# Fitting a helical minibinder to a glycosyl hydrolase

How does a small protein cover greasy side chains when charged ones sit right beside them? This site on a glycosyl hydrolase from Micrococcaceae mixes leucines, a proline and aromatic rings with arginines and aspartates. Shielding the first group from water is generally favorable, but burying the second without polar partners is costly.

The target sequence: MATLKTMATADTPDLAARADQAARAVTRTFGQRLFFLPGTHIGASYRPNKRLRALLEPWNYWWQAHYVDCLVDAGRRELAAGRRFDGEARPSAGRLASRLVTTIRLRNFLRFVNSYFDDMAWLAMATLRLEELAEATRKPGRRRNARVRESLTLQFDSASTEDLGGGTFWNTARDFKNTPATAPVALYYARTGRREHAQGLLDWLNARLLSPETGLYMDGLRISGGDTVLVPDIYTYNQGPVLGAMLELGGEANVRRAAALIEAVRERLTLKQSNVLKSHGDGDGGLFTGILLRYLARAAADERLPQHARDAAHAMVLDTADAFWKGRSETETPTFSKDPLRPASETYPPGSAVELSTQLQAWMALEAAASLA

The starting binder, 71 residues long: GVKEVIKVFEEILEDIIKKYKGGKISKKSFIEKLEDQIGLAELFNFFFPTERARKLIKRMKEVLKEVKAEN

Computed backbone of the complex, before any changes:
Amino acid sequence: MATLKTMATADTPDLAARADQAARAVTRTFGQRLFFLPGTHIGASYRPNKRLRALLEPWNYWWQAHYVDCLVDAGRRELAAGRRFDGEARPSAGRLASRLVTTIRLRNFLRFVNSYFDDMAWLAMATLRLEELAEATRKPGRRRNARVRESLTLQFDSASTEDLGGGTFWNTARDFKNTPATAPVALYYARTGRREHAQGLLDWLNARLLSPETGLYMDGLRISGGDTVLVPDIYTYNQGPVLGAMLELGGEANVRRAAALIEAVRERLTLKQSNVLKSHGDGDGGLFTGILLRYLARAAADERLPQHARDAAHAMVLDTADAFWKGRSETETPTFSKDPLRPASETYPPGSAVELSTQLQAWMALEAAASLA
Amino acid sequence: GVKEVIKVFEEILEDIIKKYKGGKISKKSFIEKLEDQIGLAELFNFFFPTERARKLIKRMKEVLKEVKAEN
Repeated sequence: MATLKTMATADTPDLAARADQAARAVTRTFGQRLFFLPGTHIGASYRPNKRLRALLEPWNYWWQAHYVDCLVDAGRRELAAGRRFDGEARPSAGRLASRLVTTIRLRNFLRFVNSYFDDMAWLAMATLRLEELAEATRKPGRRRNARVRESLTLQFDSASTEDLGGGTFWNTARDFKNTPATAPVALYYARTGRREHAQGLLDWLNARLLSPETGLYMDGLRISGGDTVLVPDIYTYNQGPVLGAMLELGGEANVRRAAALIEAVRERLTLKQSNVLKSHGDGDGGLFTGILLRYLARAAADERLPQHARDAAHAMVLDTADAFWKGRSETETPTFSKDPLRPASETYPPGSAVELSTQLQAWMALEAAASLA
Repeated sequence: GVKEVIKVFEEILEDIIKKYKGGKISKKSFIEKLEDQIGLAELFNFFFPTERARKLIKRMKEVLKEVKAEN
């Protein structure tokens, strides 16, 4: 009986401190200047890597867009806490994010536009959030971020066509419409006042890509030889921005579908009767589950959702983030596992090249968990 | 120098081809990476033109065309 008096306090992890440690680990390990130019900042695709090769290596546009988002998360915490995540002698997260957006343009041949509408949608959403942070902290860059978004919006308008009855093309080949492009564009439209366009894209997803068997969104529809071919693959990251768009638009039907989607994720995308989400390896797949966790964290705080859906979202975020944390290397700048149920010592044995995507995934998970505290 | 930069471009090309042929990266990922590398190599060659860089860029474009034509 005498041992119960401190139990609740001793069991509460410092989720903000965990997110800050991830932010420091990723920025210190992967952060570099573009071609040694002062005032630039970009994430190397993997470490270790020789310095010249790291400058020339493919840089992964959409990984950098999610890096901007993670830096915005850290910057919001800096604002709330009144201190910088990596000490007062180093740049703030907001400054790093601003440098990263500038560096994306430089590395992308002085343009934000590329051939991939999903890539551009991720950046447009990240720069919307960075614009909001700059406003809240009274820092410059608000207009630059708005100009980025305006140029990208024209791309989404051009790709969101009546082909296949709606949806958004994946890339400029215009032969594939998929959830990874359509859902982030829908969310972006909803967040920027284009609500009818956003709802039209969600309606298309519900009609064409929602699996009746699983209640989850499938990858896409390909135009091949005049035929429409379903690509039925289901990934964690496809679900996140659909959930985000439903909640942003609101209304009884969208909220009901958001609750159903959360339950389908819990049923189909968690591991072995746990709340820990599955992951998708390395490379591009190494980012996927972090993206879903961002929107589950938003859902956990949305009072329009029924309690059971909020509880499910909350548990998946906390338990997945805790699994990444507990599996990390035990250093000041940890390496996180690419798989939440396997330790980093196993998934990244000594001498391994550690990819930015998998580290952003763990950082996103920890930011999502911190946002619930 | 210029020779070291071109050699690094060549090494990256060989590595991404090997990963693609070995199934380690998708066709989508390979095309994205190669398009980026062509653009970067062309920018470098604009400022530091050499025959070696021109031949490399031609090879990259040929590989890209072949892969895009695959089904």

All structures and outcomes here are computed, with nothing measured in a lab. Each candidate is built from the baseline, the best design so far, and compared with it. Substitutions are always in the binder.

1. What does V8A+I12T do in the binder's first helix? Predicted affinity falls sharply. In the baseline, V8 rests against the target's L52, R53 and L56, while I12 spans target residues R53, L56, E57 and P58. Alanine and threonine only graze the leucines. The binder shifts and loses its salt bridges to the target's R53 and D118. Together, the smaller side chains probably offer too little nonpolar surface to seat the helix, and the starting design remains the baseline.

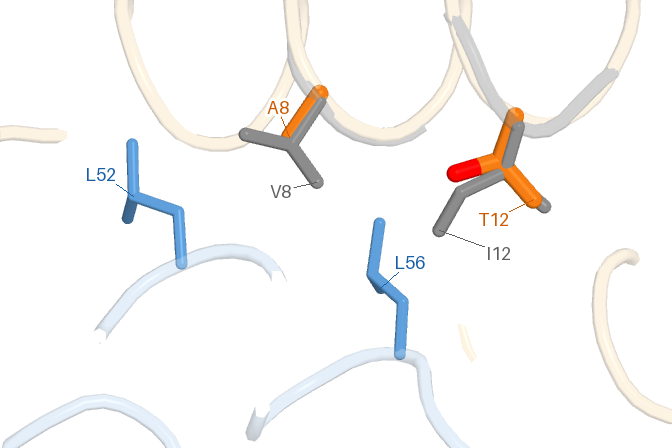
V8A+I12T near target L52 and L56, with the binders overlaid, old side chains in gray, new ones in orange and target residues in blue. Here and below, any dashes link polar atoms that lie close in one sampled model; the description keeps to bonds found in a majority of the models.

2. How does K27Q+E32L+L40M fare in the second helix? Predicted affinity rises. E32 lies against the target's Y116 but also near two negative target residues, D119 and D284; leucine keeps the ring contact without the charge. At position 40, methionine reaches beyond the target's L56 to its F35, R107 and F109. Position 27 makes no lasting contact either way. Less repulsion and broader packing could both help, though this candidate cannot separate them. All three substitutions carry forward.

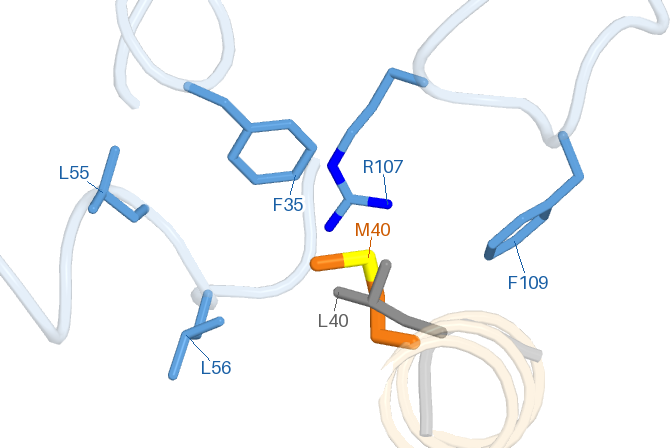
L40M among target F35, L55, L56, R107 and F109.

3. What happens with I12R+D36A+Q37V? The combination is predicted to be very harmful. On the second helix, D36 hydrogen-bonds to the target's W59 and pairs with its R107, whereas alanine merely brushes target F109. Q37 hydrogen-bonds to the backbone of target L56, which a valine side chain cannot do. R12 keeps only L56 of isoleucine's target partners, and the binder moves. Lost polar anchors and lost packing may share the blame. The baseline stands.

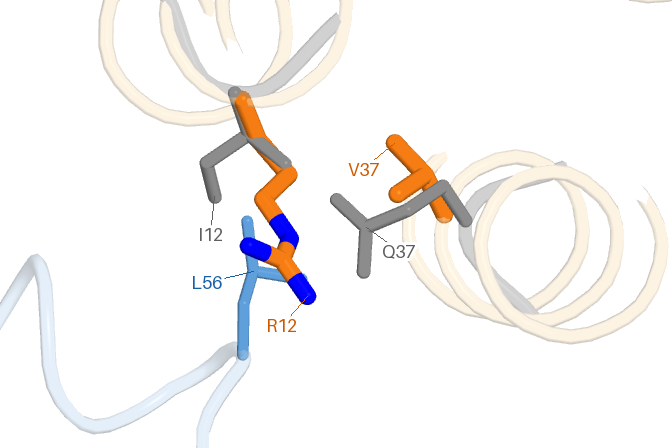
I12R and Q37V near target L56, with the binders overlaid.

4. Does I12V+D15N+K33I change the picture? Predicted affinity drops steeply, so the candidate is set aside. Valine shortens the side chain that lies along the target's R53 to P58 stretch. Asparagine removes the charge that D15 pairs with target R53, and isoleucine cannot reproduce K33's hydrogen bond to target N60. These are only plausible causes, because the candidate cannot be placed reliably on the target.

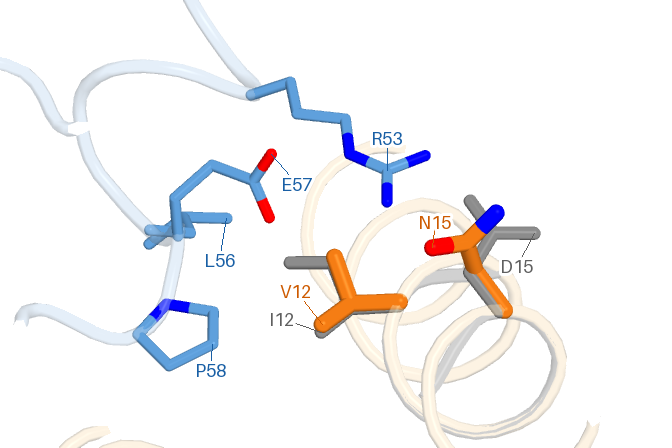
I12V and D15N overlaid on the baseline's pose, beside target R53, L56, E57 and P58.

5. What about V8P+E11L+I16T, all in the first helix? The result is a large fall in predicted affinity. Of valine's contacts, P8 retains just a light touch on target L52. Positions 11 and 16 lose their faint contacts with the target's R53 and P58, respectively. The binder repositions, bringing its V5 and F9 onto target F35 and separating its K28 from target Y116 and D118. Lost packing at position 8 may matter, as may proline's strain on a helix. None of these substitutions is kept.

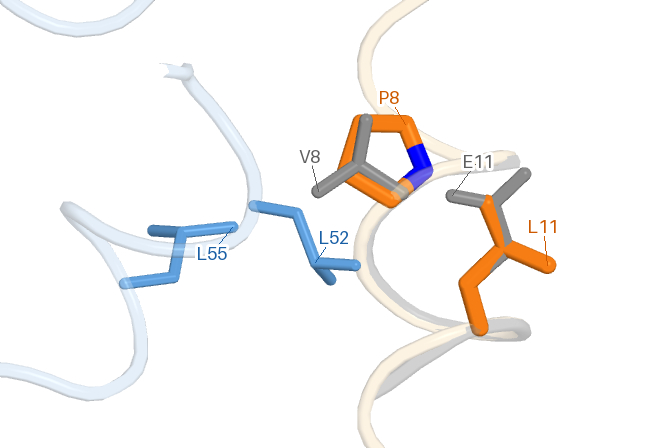
V8P and E11L near target L52 and L55, with the binders overlaid.

6. Where does K33H+F44L lead? This second-helix pair is predicted to be helpful. Histidine does what lysine does, leaning on the target's P58 and hydrogen-bonding to its N60, while position 44 has no persistent contact before or after. Elsewhere, binder V5 gains contact with target L56, and binder S29 forms a hydrogen bond to target D284. The benefit may be indirect, since contacts at the substituted positions do not explain it. This candidate becomes the baseline.

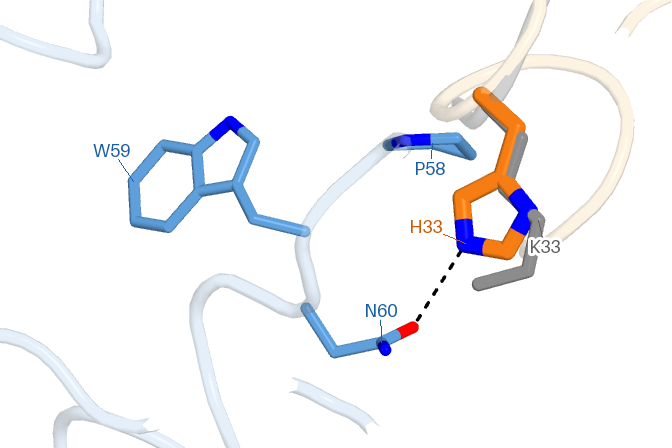
K33H beside target P58, W59 and N60.

7. How does the design respond to S29K+H33L? Its predicted affinity falls a long way. Serine, the small partner of target D284, gives way to a much longer side chain, and leucine lacks histidine's ability to hydrogen-bond with target N60. Lysine could in principle pair with aspartate, but no trustworthy arrangement emerges, so the new contacts are unknown. The baseline keeps S29 and H33.

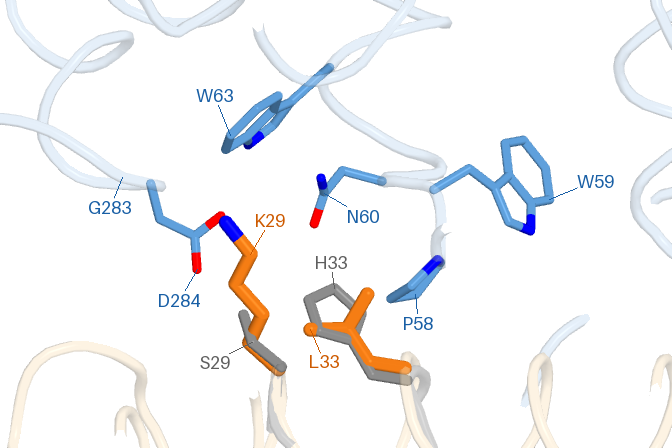
S29K+H33L overlaid on the baseline's pose, near target P58, W59, N60 and D284.

8. What comes of D15N+I16F+M40Y? It is predicted to be strongly harmful. N15 loses the salt bridge to target R53, although binder E11 picks one up, and F16 settles against target P58. Y40 hydrogen-bonds to target R107 but gives up methionine's contacts with target F35 and L56. Binder V5 also leaves target L56, while binder I12 and Q37 leave target P58. The new contacts apparently fail to make up for the old, and the baseline is unchanged.

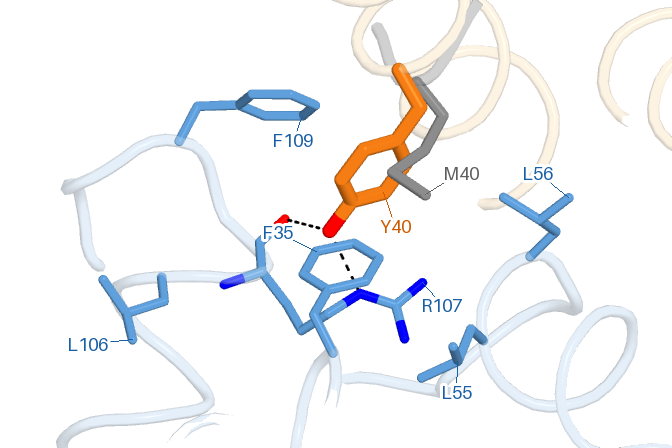
M40Y with target F35, L56, R107 and F109.

9. And if the combination is K28F+S29R+M40Y? Predicted affinity again plunges. On the second helix, K28 forms salt bridges with the target's D118 and D119; phenylalanine contacts target Y116 and nearby residues but has no charge to offer. R29 lies against that tyrosine instead of bonding to target D284, and binder H33 loses its bond to target N60. Y40 once more bonds to target R107 and misses target L56. A rigid ring may fit poorly here, but neither tyrosine candidate isolates it. The baseline holds.

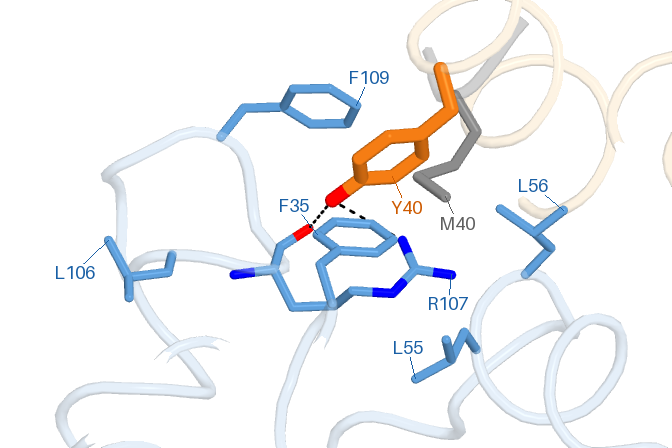
M40Y amid target F35, L55, L56, L106, R107 and F109.

10. What is the effect of I6L+E35Q+L43I? Predicted affinity stays about level. Position 6, in the first helix, does not engage the target, and position 35, in the second, skims target S115 with or without its charge. I43 gains contact with target F109, while binder I12 loses target E57. These look like minor changes at the rim of the interface, and they are not carried forward.

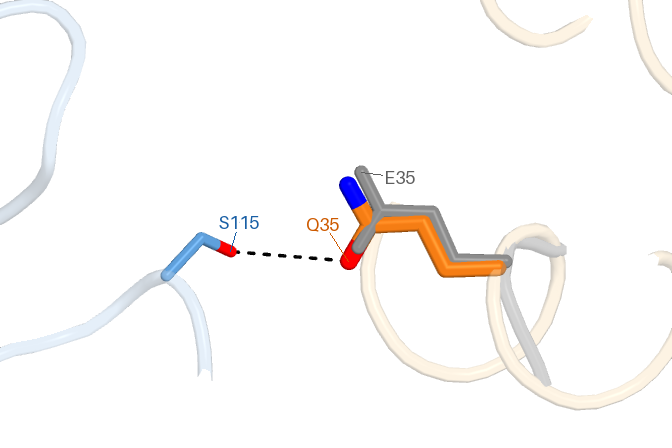
E35Q beside target S115.

11. How does E14P+E35Q compare? The pair is predicted to be harmless, though no better than the baseline, which stays. Position 14 has no stable target partner in either form, Q35 still skims target S115, and binder I12 again loses target E57. Proline usually disturbs helices, and the contacts do not show why the first helix tolerates it here.

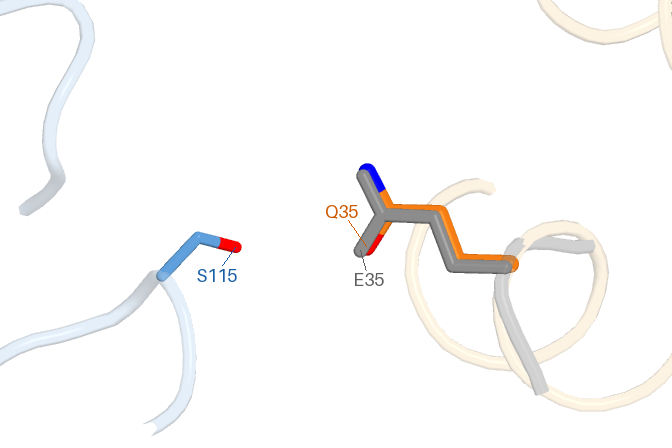
E35Q and the target's S115.

12. What follows from I17V+L43I? There is little change in predicted affinity. Trimming position 17 in the first helix removes no lasting target contact. I43 again reaches target F109 as binder I12 parts from target E57, so neither contact appears decisive. The baseline is retained.

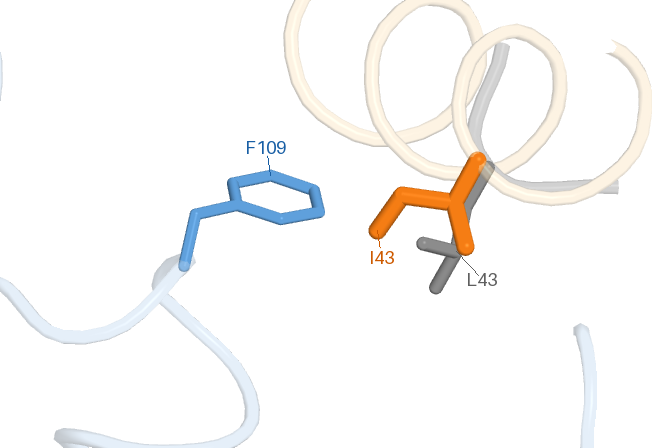
L43I next to target F109.

13. What does M40L+M60I bring? These substitutions are predicted to be roughly neutral and are not adopted. Leucine keeps the target's L56, R107 and F109 but loses its F35, while position 60, in the third helix, stays out of the interface. Binder V5 and I12 lose target L56 and E57, respectively. Methionine thus seems dispensable at position 40, which hints, without proving it, that E32L matters more in the second candidate.

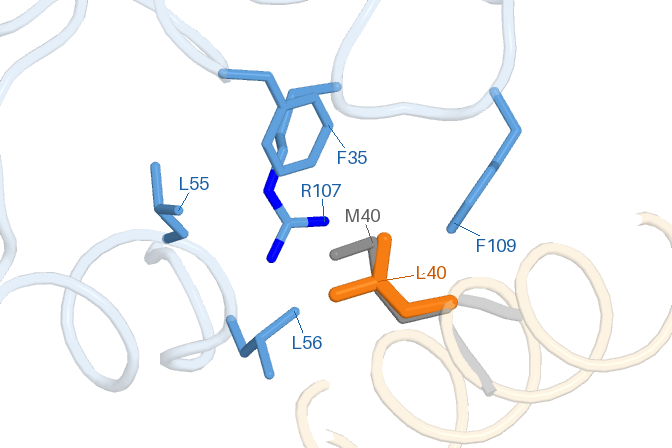
M40L among target F35, L55, L56, R107 and F109.

The best design overall is the sixth candidate, which carries K27Q+E32L+K33H+L40M+F44L. Its interface is confidently modelled, and its predicted affinity exceeds that of the start.

Its sequence: GVKEVIKVFEEILEDIIKKYKGGKISQKSFILHLEDQIGMAELLNFFFPTERARKLIKRMKEVLKEVKAEN

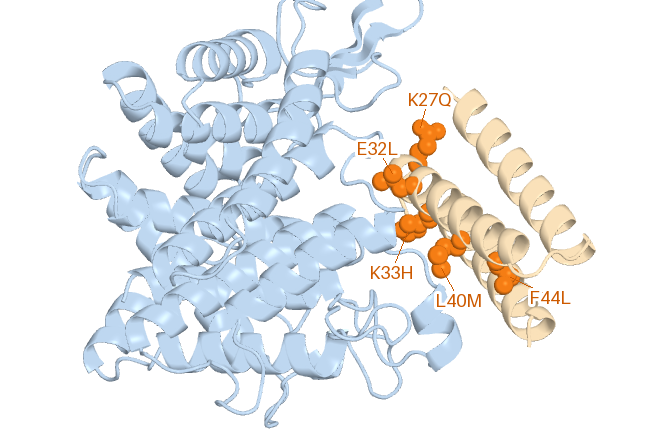
The whole final complex, with the target in pale blue, the binder in pale orange and side chains that differ from the start as orange spheres.

What does this target want from a binder? The predictions favor a nonpolar center around the target's L56, supplied by binder V5, V8, F9 and I12, with methionine or leucine at position 40. They also favor leucine at binder position 32, where it meets target Y116 without bringing negative charge toward the nearby aspartates.

Around that center, they favor matched polar partners. Binder D15 and D36 pair with target R53 and R107, and binder K28 with target D118 and D119. Binder S29, H33 and Q37 hydrogen-bond to the target's D284, N60 and L56 backbone, respectively. Binder positions 6, 14, 17, 35, 43 and 60 tolerate the substitutions tried.

Because every candidate combines substitutions, the warnings apply to combinations. The predictions disfavor those that shrink or add polarity to binder positions 8 and 12, strip out the polar partners, or place tyrosine at position 40, even when new contacts appear elsewhere.